Side-chain replacements in a minibinder against a DUF1353 domain-containing protein

The target is a DUF1353 domain-containing protein from a Lentisphaerota bacterium.

Target sequence: MATWKYLLDGDLEHWIADEAAPRFSNPWLMIERDGDGTRIRVRAGYAWDGCTGAPDLPGTRQASCLHDAVYQFAEAIGAASGWSVRAVLRWGDQLFRERMQADGAARPVVWLYFLAVRLFGYAFHAAVRRLRAWRNR

Starting binder: QFDYDFETEEEMFAYVLEKATEFYEKNKNNSSSADPESDEFIEENYLEAKQFVLGLRRAYLRYKEKQQQ

This is the structural model for those sequences.
């Protein structure tokens, strides 16, 4: 298995009305202040498998991209922002929920998928890092 | 707990949505329980929530394994 399920063909952006965010920038992921809120951007060419270990229900695909990027770079985000990795993962989970809501995922689906990442965040973080190390060879 | 053999992706999606809805509404309607959308819900209902998520995940993974056979 040498290919990702999805590939961004353009930058994926999301804006949230909350300035409390771990500021970060690398070639793939940007988390920056934008007005009274925060803008998140994942660059075109970023690849991911959708909702790892769960079906890609309507409204969850792009949210899972944002979530994977935060989880992939969580240690780097923590180092750059001064946030603990735990706080970064929690922020990424909230971003995941907000994007699913914005994309019109059914309310019980948003709730269930948010519940899953809140319960198993460190396991998901470890899995994302291992999968990316393996596949990016 | 989730003993359903899906034949199509659409059946799997519908089942996941149905079970998520049932669990959400059960907890939403339980006045003794924290709001399912609250931060307190997970802390107060940790074991039940964990078992629900793991059970549904196991059903999904069984479906995926069958698709690979």
């Amino acid at each position: 298995m040498a290919t990702w399920k999805y590939l961004l063909d353009g930058d994926l952006e999301h804006w949230i009305a909350d300035e409390a965010a771990p500021r970060f920038s690398n070639p793939w992921l940007m988390i920056e202040r934008d007005g009274d809120g925060t803008r998140i951007r994942v660059r075109a060419g970023y690849a991911w498998d959708g909702c790892t270990g769960a079906p890609d229900l309507p409204g969850t695909r792009q949210a899972s991209c944002l979530h994977d990027a935060v989880y992939q770079f969580a240690e780097a985000i923590g180092a750059a922002s001064g946030w603990s990795v735990r706080a970064v993962l929690r922020w990424g989970d909230q971003l995941f929920r907000e994007r699913m809501q914005a994309d019109g995922a059914a309310r019980p689906v948003v709730w269930l998928y948010f519940l899953a990442v809140r319960l198993f965040g460190y396991a998901f973080h470890a899995a994302v890092r291992r999968l990316r190390a393996w596949r990016n060879r | 707990q989730f003993d359903y053999d899906f034949e199509t992706e659409e059946e799997m999606f519908a089942y996941v949505l149905e079970k998520a809805t049932e669990f959400y509404e059960k907890n939403k309607n339980n006045s003794s329980s924290a709001d399912p959308e609250s931060d307190e819900f997970i802390e107060e209902n940790y074991l039940e929530a964990k078992q629900f998520v793991l059970g549904l995940r196991r059903a999904y993974l069984r479906y995926k394994e069958k698709q690979q056979q």

All structures and binding outcomes described here are computed predictions, not measurements.

1. As a result of F52->L in the binder's second helix, predicted affinity falls. Both side chains lie against target L112, and binder E37 even picks up contacts with target R97, Q101 and W111. The smaller leucine may fill the space beside L112 less completely. The starting design remains the current lead.

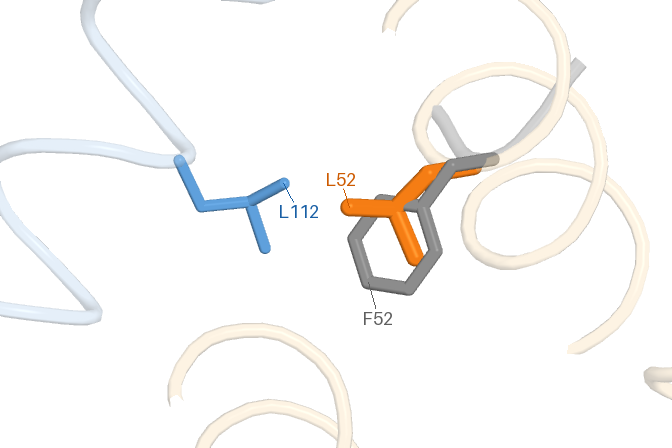
F52->L beside target L112, with the old side chain in gray, the new one in orange and the target in blue. Here and below, any dashes link polar atoms that lie close in one sampled model; some don't hold up in repeat predictions, and the text doesn't count them.

2. The modelled grip of the L54->T mutant on the target loosens. Leucine, in the second helix, rests against target F120, which threonine hardly reaches. A short, polar side chain probably covers this ring poorly, and new hydrogen bonds from binder Y24 and E37 do not compensate. L54 is kept.

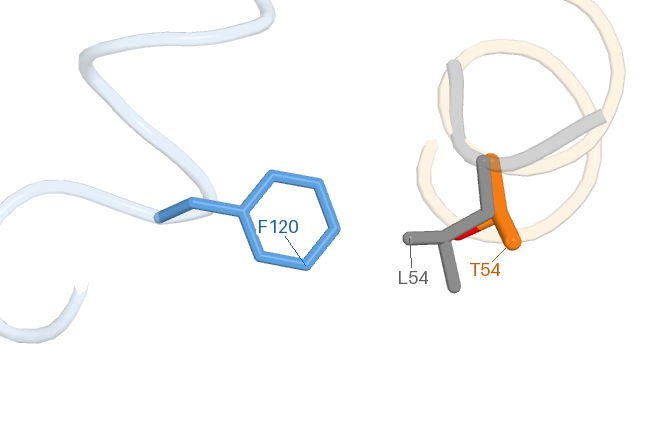
L54->T beside target F120.

3. With F41->E, the binder is predicted to bind much more loosely. The phenylalanine, in the second helix, packs against target W111 and L115, whereas the mutant has no reliable docked arrangement. Placing a carboxylate against two hydrophobic side chains is a likely cause, since it must shed water without gaining a charged partner.

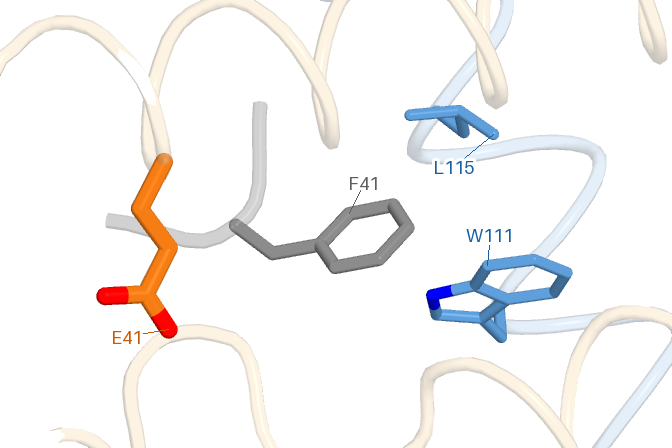
F41->E with target W111 and L115, the mutant laid onto the earlier design's pose.

4. In silico, A20->L together with E37->D should lower affinity sharply. Binder A20, in the first helix, sits against target P108 and L112, while E37, in the loop between the helices, only grazes target R97, R107 and W111. The mutant cannot be placed with confidence. Leucine may crowd a space suited to a methyl group, although the two effects cannot be separated.

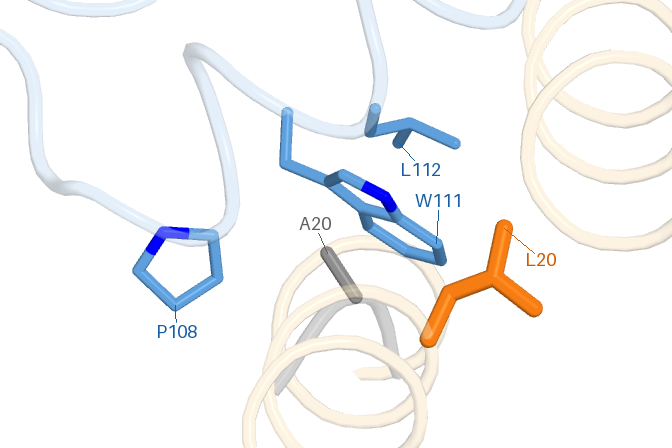
A20->L with target P108, W111 and L112, the mutant laid onto the earlier design's pose.

5. The mutant carrying V16->I and F23->R, both in the first helix, is predicted to bind more tightly than the current lead. Position 16 shifts its contact from target L57 to P55, and arginine takes over the packing against target W111. Binder Y24 now reaches target P108, E37 meets W111, and D39 adds a salt bridge to R118, while binder M12, F13 and P36 each lose a contact. Arginine can lay its flat, charged end over a tryptophan ring, which may help, but neither replacement can be credited alone. This mutant becomes the current lead.

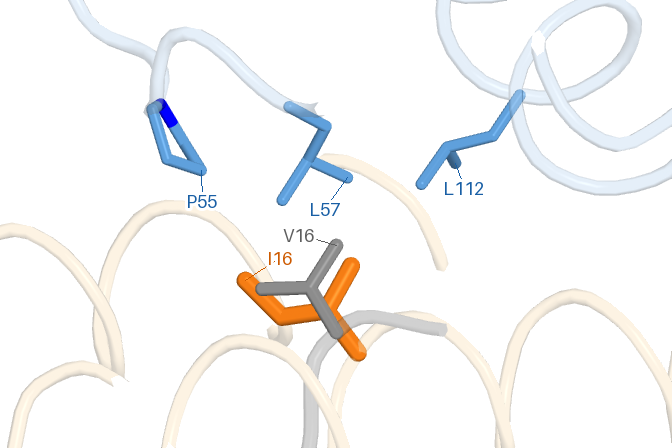
V16->I with target P55, L57 and L112.

6. Predicted binding under R23->K is impaired. Lysine still touches target W111, and binder Y60 gains a hydrogen bond to the backbone of target A54. Positive charge alone therefore seems insufficient at position 23, and the broad guanidinium group may cover the ring better than a compact amine does. R23 stays.

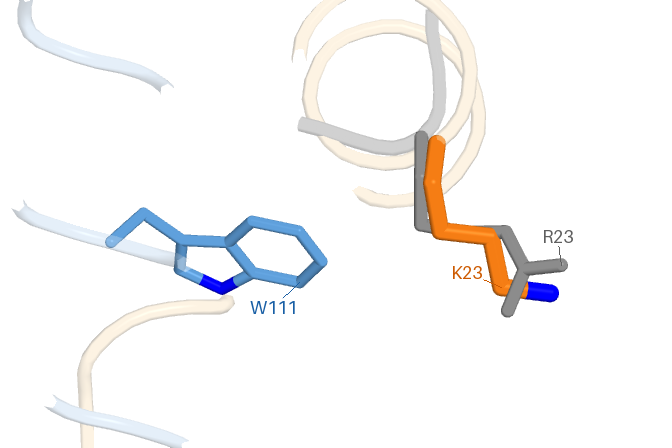
R23->K beside target W111.

7. As a result of E37->D alone, some predicted affinity is lost. In the current lead, this loop glutamate forms a salt bridge with target R97 and packs against W111. Aspartate, one carbon shorter, pairs with target R107 and touches F114 instead. The exchange suggests that a salt bridge here matters less than the reach to cover W111.

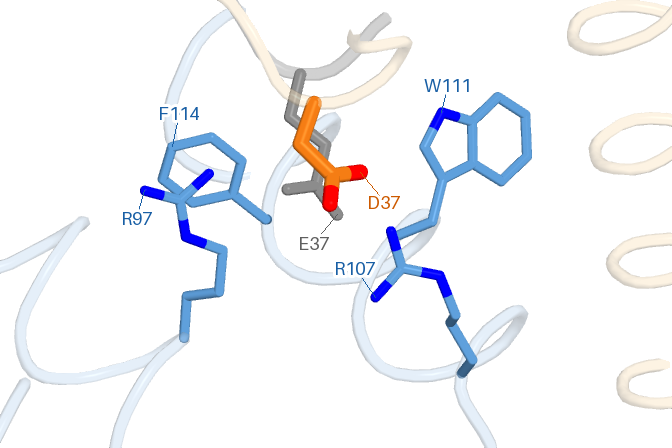
E37->D among target R97, R107, W111 and F114.

8. The computed grip of the E37->F mutant tightens. The salt bridge to target R97 disappears, but the ring packs against R97, R107, V110, W111 and F114, and binder P36 and F41 also gain contact with W111. Despite its flanking arginines, this site appears to reward nonpolar bulk, as arginine itself offers a hydrocarbon stem and a flat face to pack on. The mutant becomes the current lead.

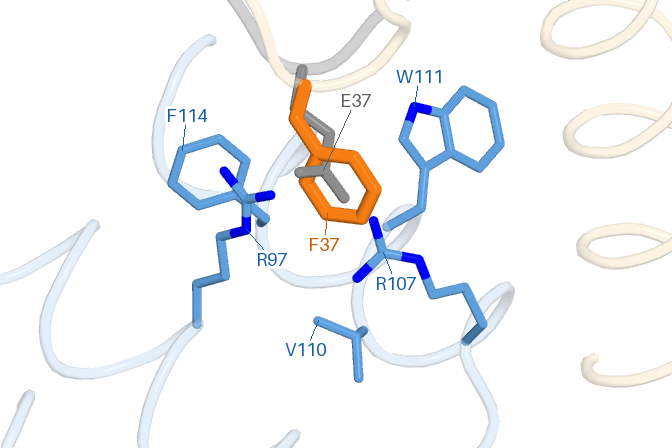
E37->F among target R97, R107, V110, W111 and F114.

9. With F13->T and F37->W, the binder is expected to bind far more loosely. In the first helix, threonine keeps contact with target L57 but gives up P55. In the loop, tryptophan retains the phenylalanine's partners except target R107. Too little reach at 13, too much bulk at 37, or both could be responsible. Neither replacement is kept.

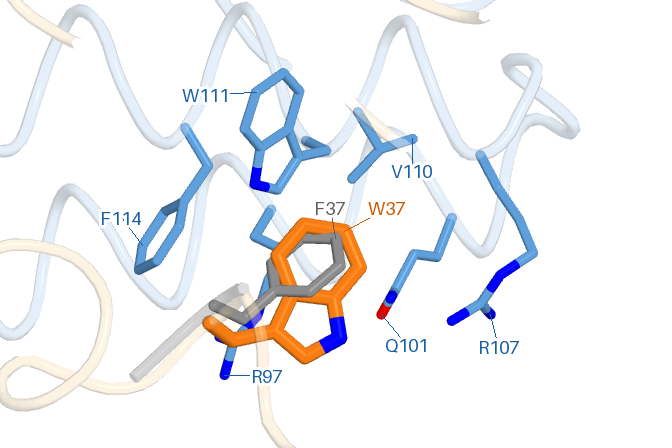
F37->W among target R97, Q101, R107, V110, W111 and F114.

10. In silico, F41->Y with Y60->E should lower affinity. Tyrosine at 41 meets target W111 just as phenylalanine does. Y60, late in the second helix, covers target loop residues G53, A54 and P55; glutamate loses G53, although binder R57 now packs there and hydrogen-bonds to its backbone. A ring may suit this nonpolar stretch better than an acid, but the added hydroxyl at 41 could also carry a cost.

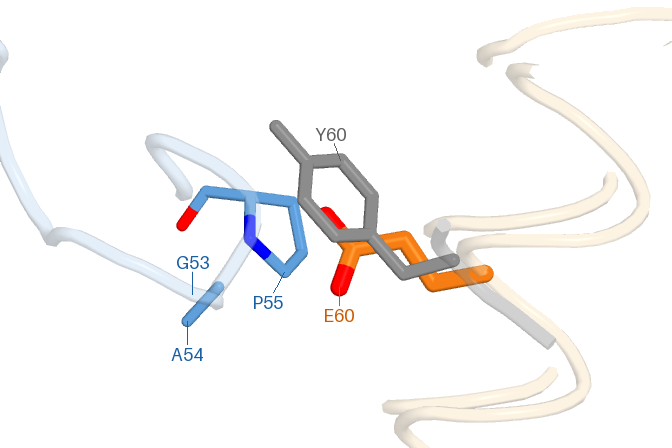
Y60->E beside target G53, A54 and P55.

11. The mutant combining A49->K and Y60->F is predicted to bind much less tightly than the current lead. Alanine, in the second helix, touches target L115, while lysine finds no stable partner. The binder docks differently, with F60 against target F120 and A123, away from the G53 to P55 loop. A long, charged side chain may not fit at 49, though the missing hydroxyl at 60 could contribute.

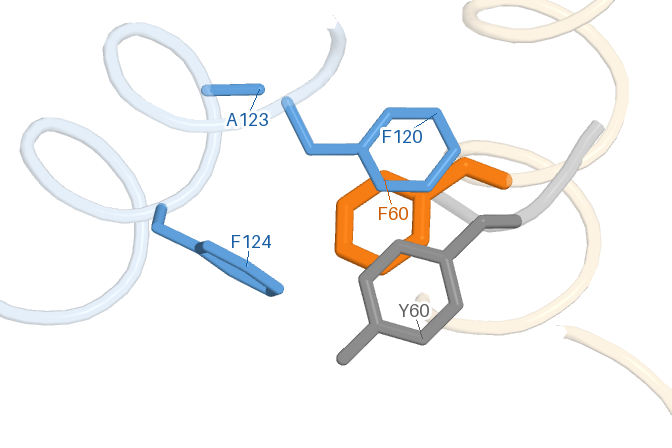
Y60->F with target F120, A123 and F124, the old binder laid onto the new pose.

12. Modelled binding under R23->Q is weakened. Glutamine still lies against target W111, and binder N27 joins it there. Lysine preserves the charge and glutamine offers a small planar end, yet neither matches arginine, which suggests that length, flatness and charge work together. R23 is retained.

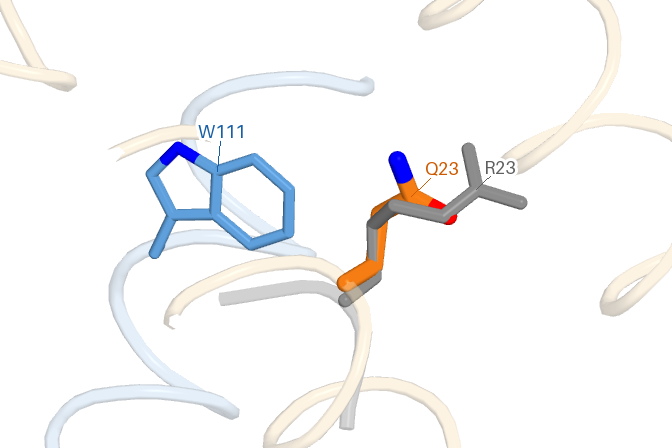
R23->Q beside target W111.

13. As a result of Y24->S and D39->Y, much of the predicted affinity is lost. Binder Y24, in the first helix, hydrogen-bonds to target R107 and packs against R107, P108 and W111. Binder D39, in the second, forms salt bridges with target R90 and R118. No dependable complex emerges for the mutant. Serine lacks the ring's reach and tyrosine lacks the acid's charge, so two anchors are probably removed at once.

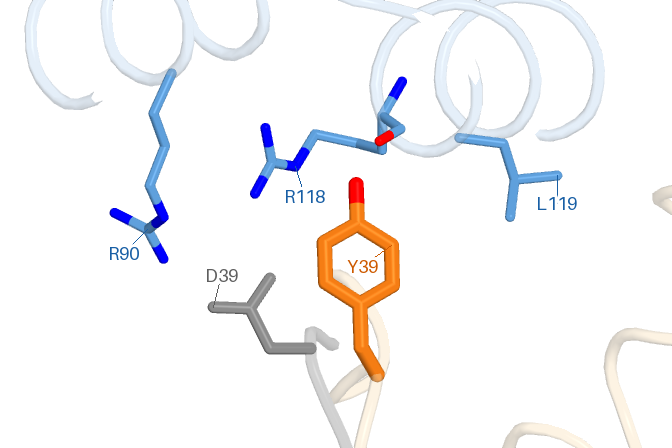
D39->Y with target R90, R118 and L119, the mutant laid onto the earlier design's pose.

14. The predicted grip of the mutant with R23->H and I42->L loosens greatly. Histidine still meets target W111, and leucine, in the second helix, keeps isoleucine's partners, target L115 and R118. Binder N27 gains contact with W111 while F52 loses it. These modest shifts do not explain so large a drop, and the current lead is unchanged.

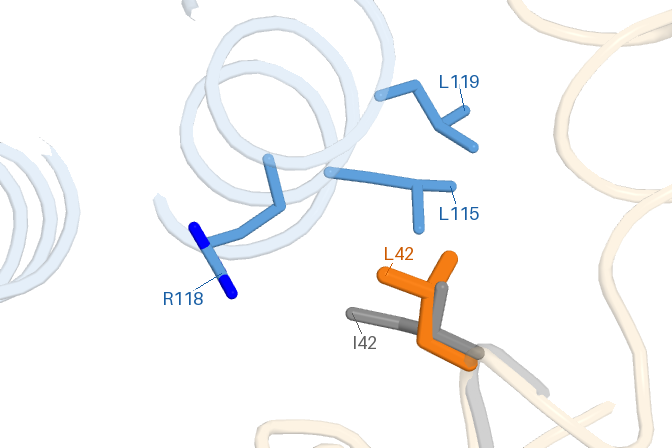
I42->L with target L115, R118 and L119.

15. With D39->N and Y60->V, the binder is modelled as binding much more loosely. Neutral asparagine reduces the salt bridges with target R90 and R118 to a hydrogen bond with R118. Valine reaches only P55 of the target loop, and binder P36 loses its backbone hydrogen bond to target W111. Lost charge pairing and reduced coverage are both plausible causes.

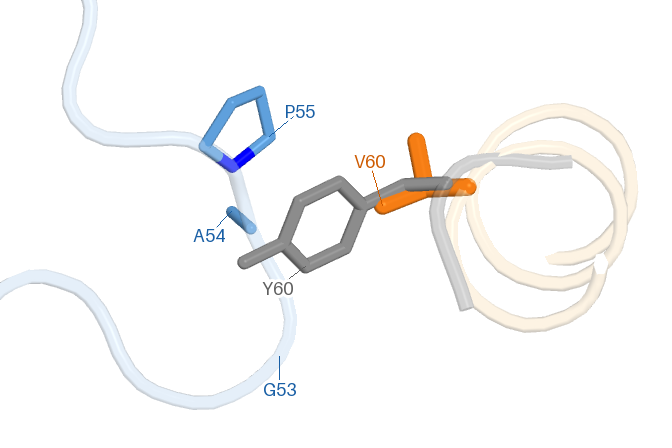
Y60->V beside target G53, A54 and P55.

16. In silico, F37->Y should lower affinity steeply. Tyrosine keeps target R97, V110, W111 and F114 but, like tryptophan, loses R107. Since the only chemical difference is a hydroxyl, the site probably has little tolerance for extra size or polarity at the ring's tip. F37 stays.

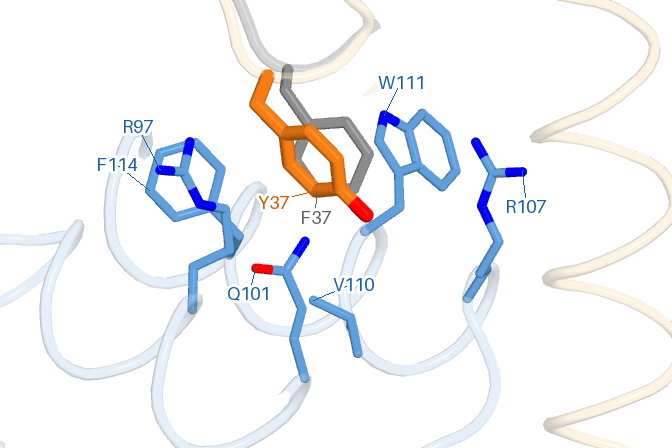
F37->Y among target R97, Q101, R107, V110, W111 and F114.

17. The mutant carrying F13->K and L17->I, both in the first helix, is predicted to bind more tightly than the current lead. Lysine keeps both target P55 and L57, presumably through a hydrocarbon stem that the shorter threonine lacks. Leucine at 17 only brushes target A106 and V109, whereas isoleucine packs against L57. This added packing may help, although neither replacement is tested alone. Both are carried forward.

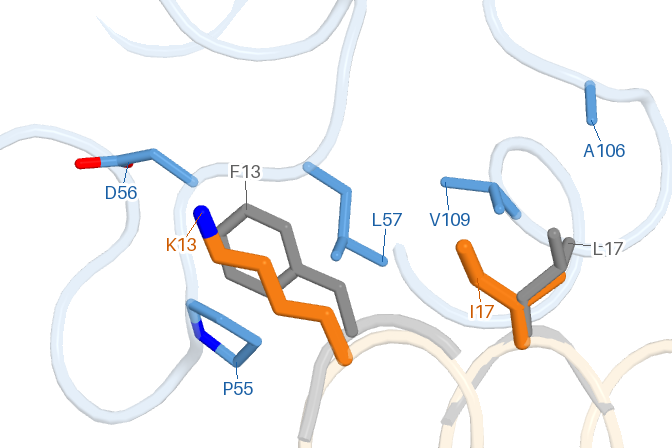
F13->K and L17->I with target P55, D56, L57, A106 and V109.

18. Predicted binding under Y24->K and P36->M is severely impaired. In the current lead, Y24 engages target R107, P108 and W111, while loop residue P36 rests on W111 and hydrogen-bonds to it through the backbone. The mutant yields no trustworthy placement. Lysine may be repelled by R107, and removing proline may relax the loop that presents F37. Neither replacement is adopted.

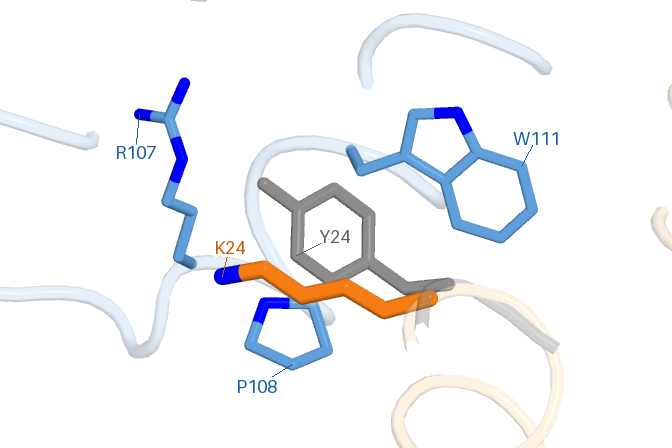
Y24->K with target R107, P108 and W111, the mutant laid onto the earlier design's pose.

The best design overall is mutant 17, which carries F13->K, V16->I, L17->I, F23->R and E37->F. It is predicted to bind far better than the starting design, with a confidently modelled interface.

Final binder: QFDYDFETEEEMKAYIIEKATERYEKNKNNSSSADPFSDEFIEENYLEAKQFVLGLRRAYLRYKEKQQQ

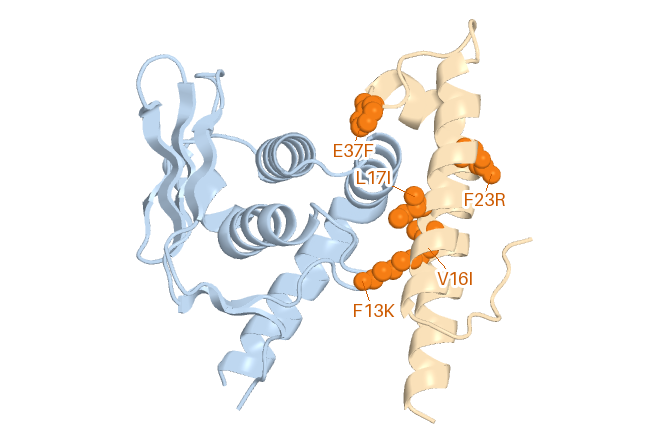
The whole final complex, with the target in pale blue, the binder in pale orange and the side chains that differ from the start as orange spheres.

The predictions favor a binder that surrounds target W111, here with R23, Y24, P36, F37, F41 and F52. Single replacements support arginine over lysine or glutamine at 23, phenylalanine over glutamate or tyrosine at 37, and phenylalanine over leucine at 52. Along the rest of that target helix, they favor hydrophobic packing, including leucine rather than threonine at binder position 54 against target F120.

Evidence from paired replacements is less certain. It points to alanine at binder positions 20 and 49, tyrosine at 24, proline at 36, isoleucine at 42, and an acid at 39 between target R90 and R118. The target loop from G53 to L57 appears best covered by binder Y60, isoleucines at 16 and 17, and a long side chain at 13.

The predictions argue against an acid at binder position 41, a ring larger or more polar than phenylalanine at 37, and probably added bulk at 20 or 49. Even conservative replacements that keep the same partners can lower predicted affinity, so this target appears to reward close fit as well as suitable chemistry.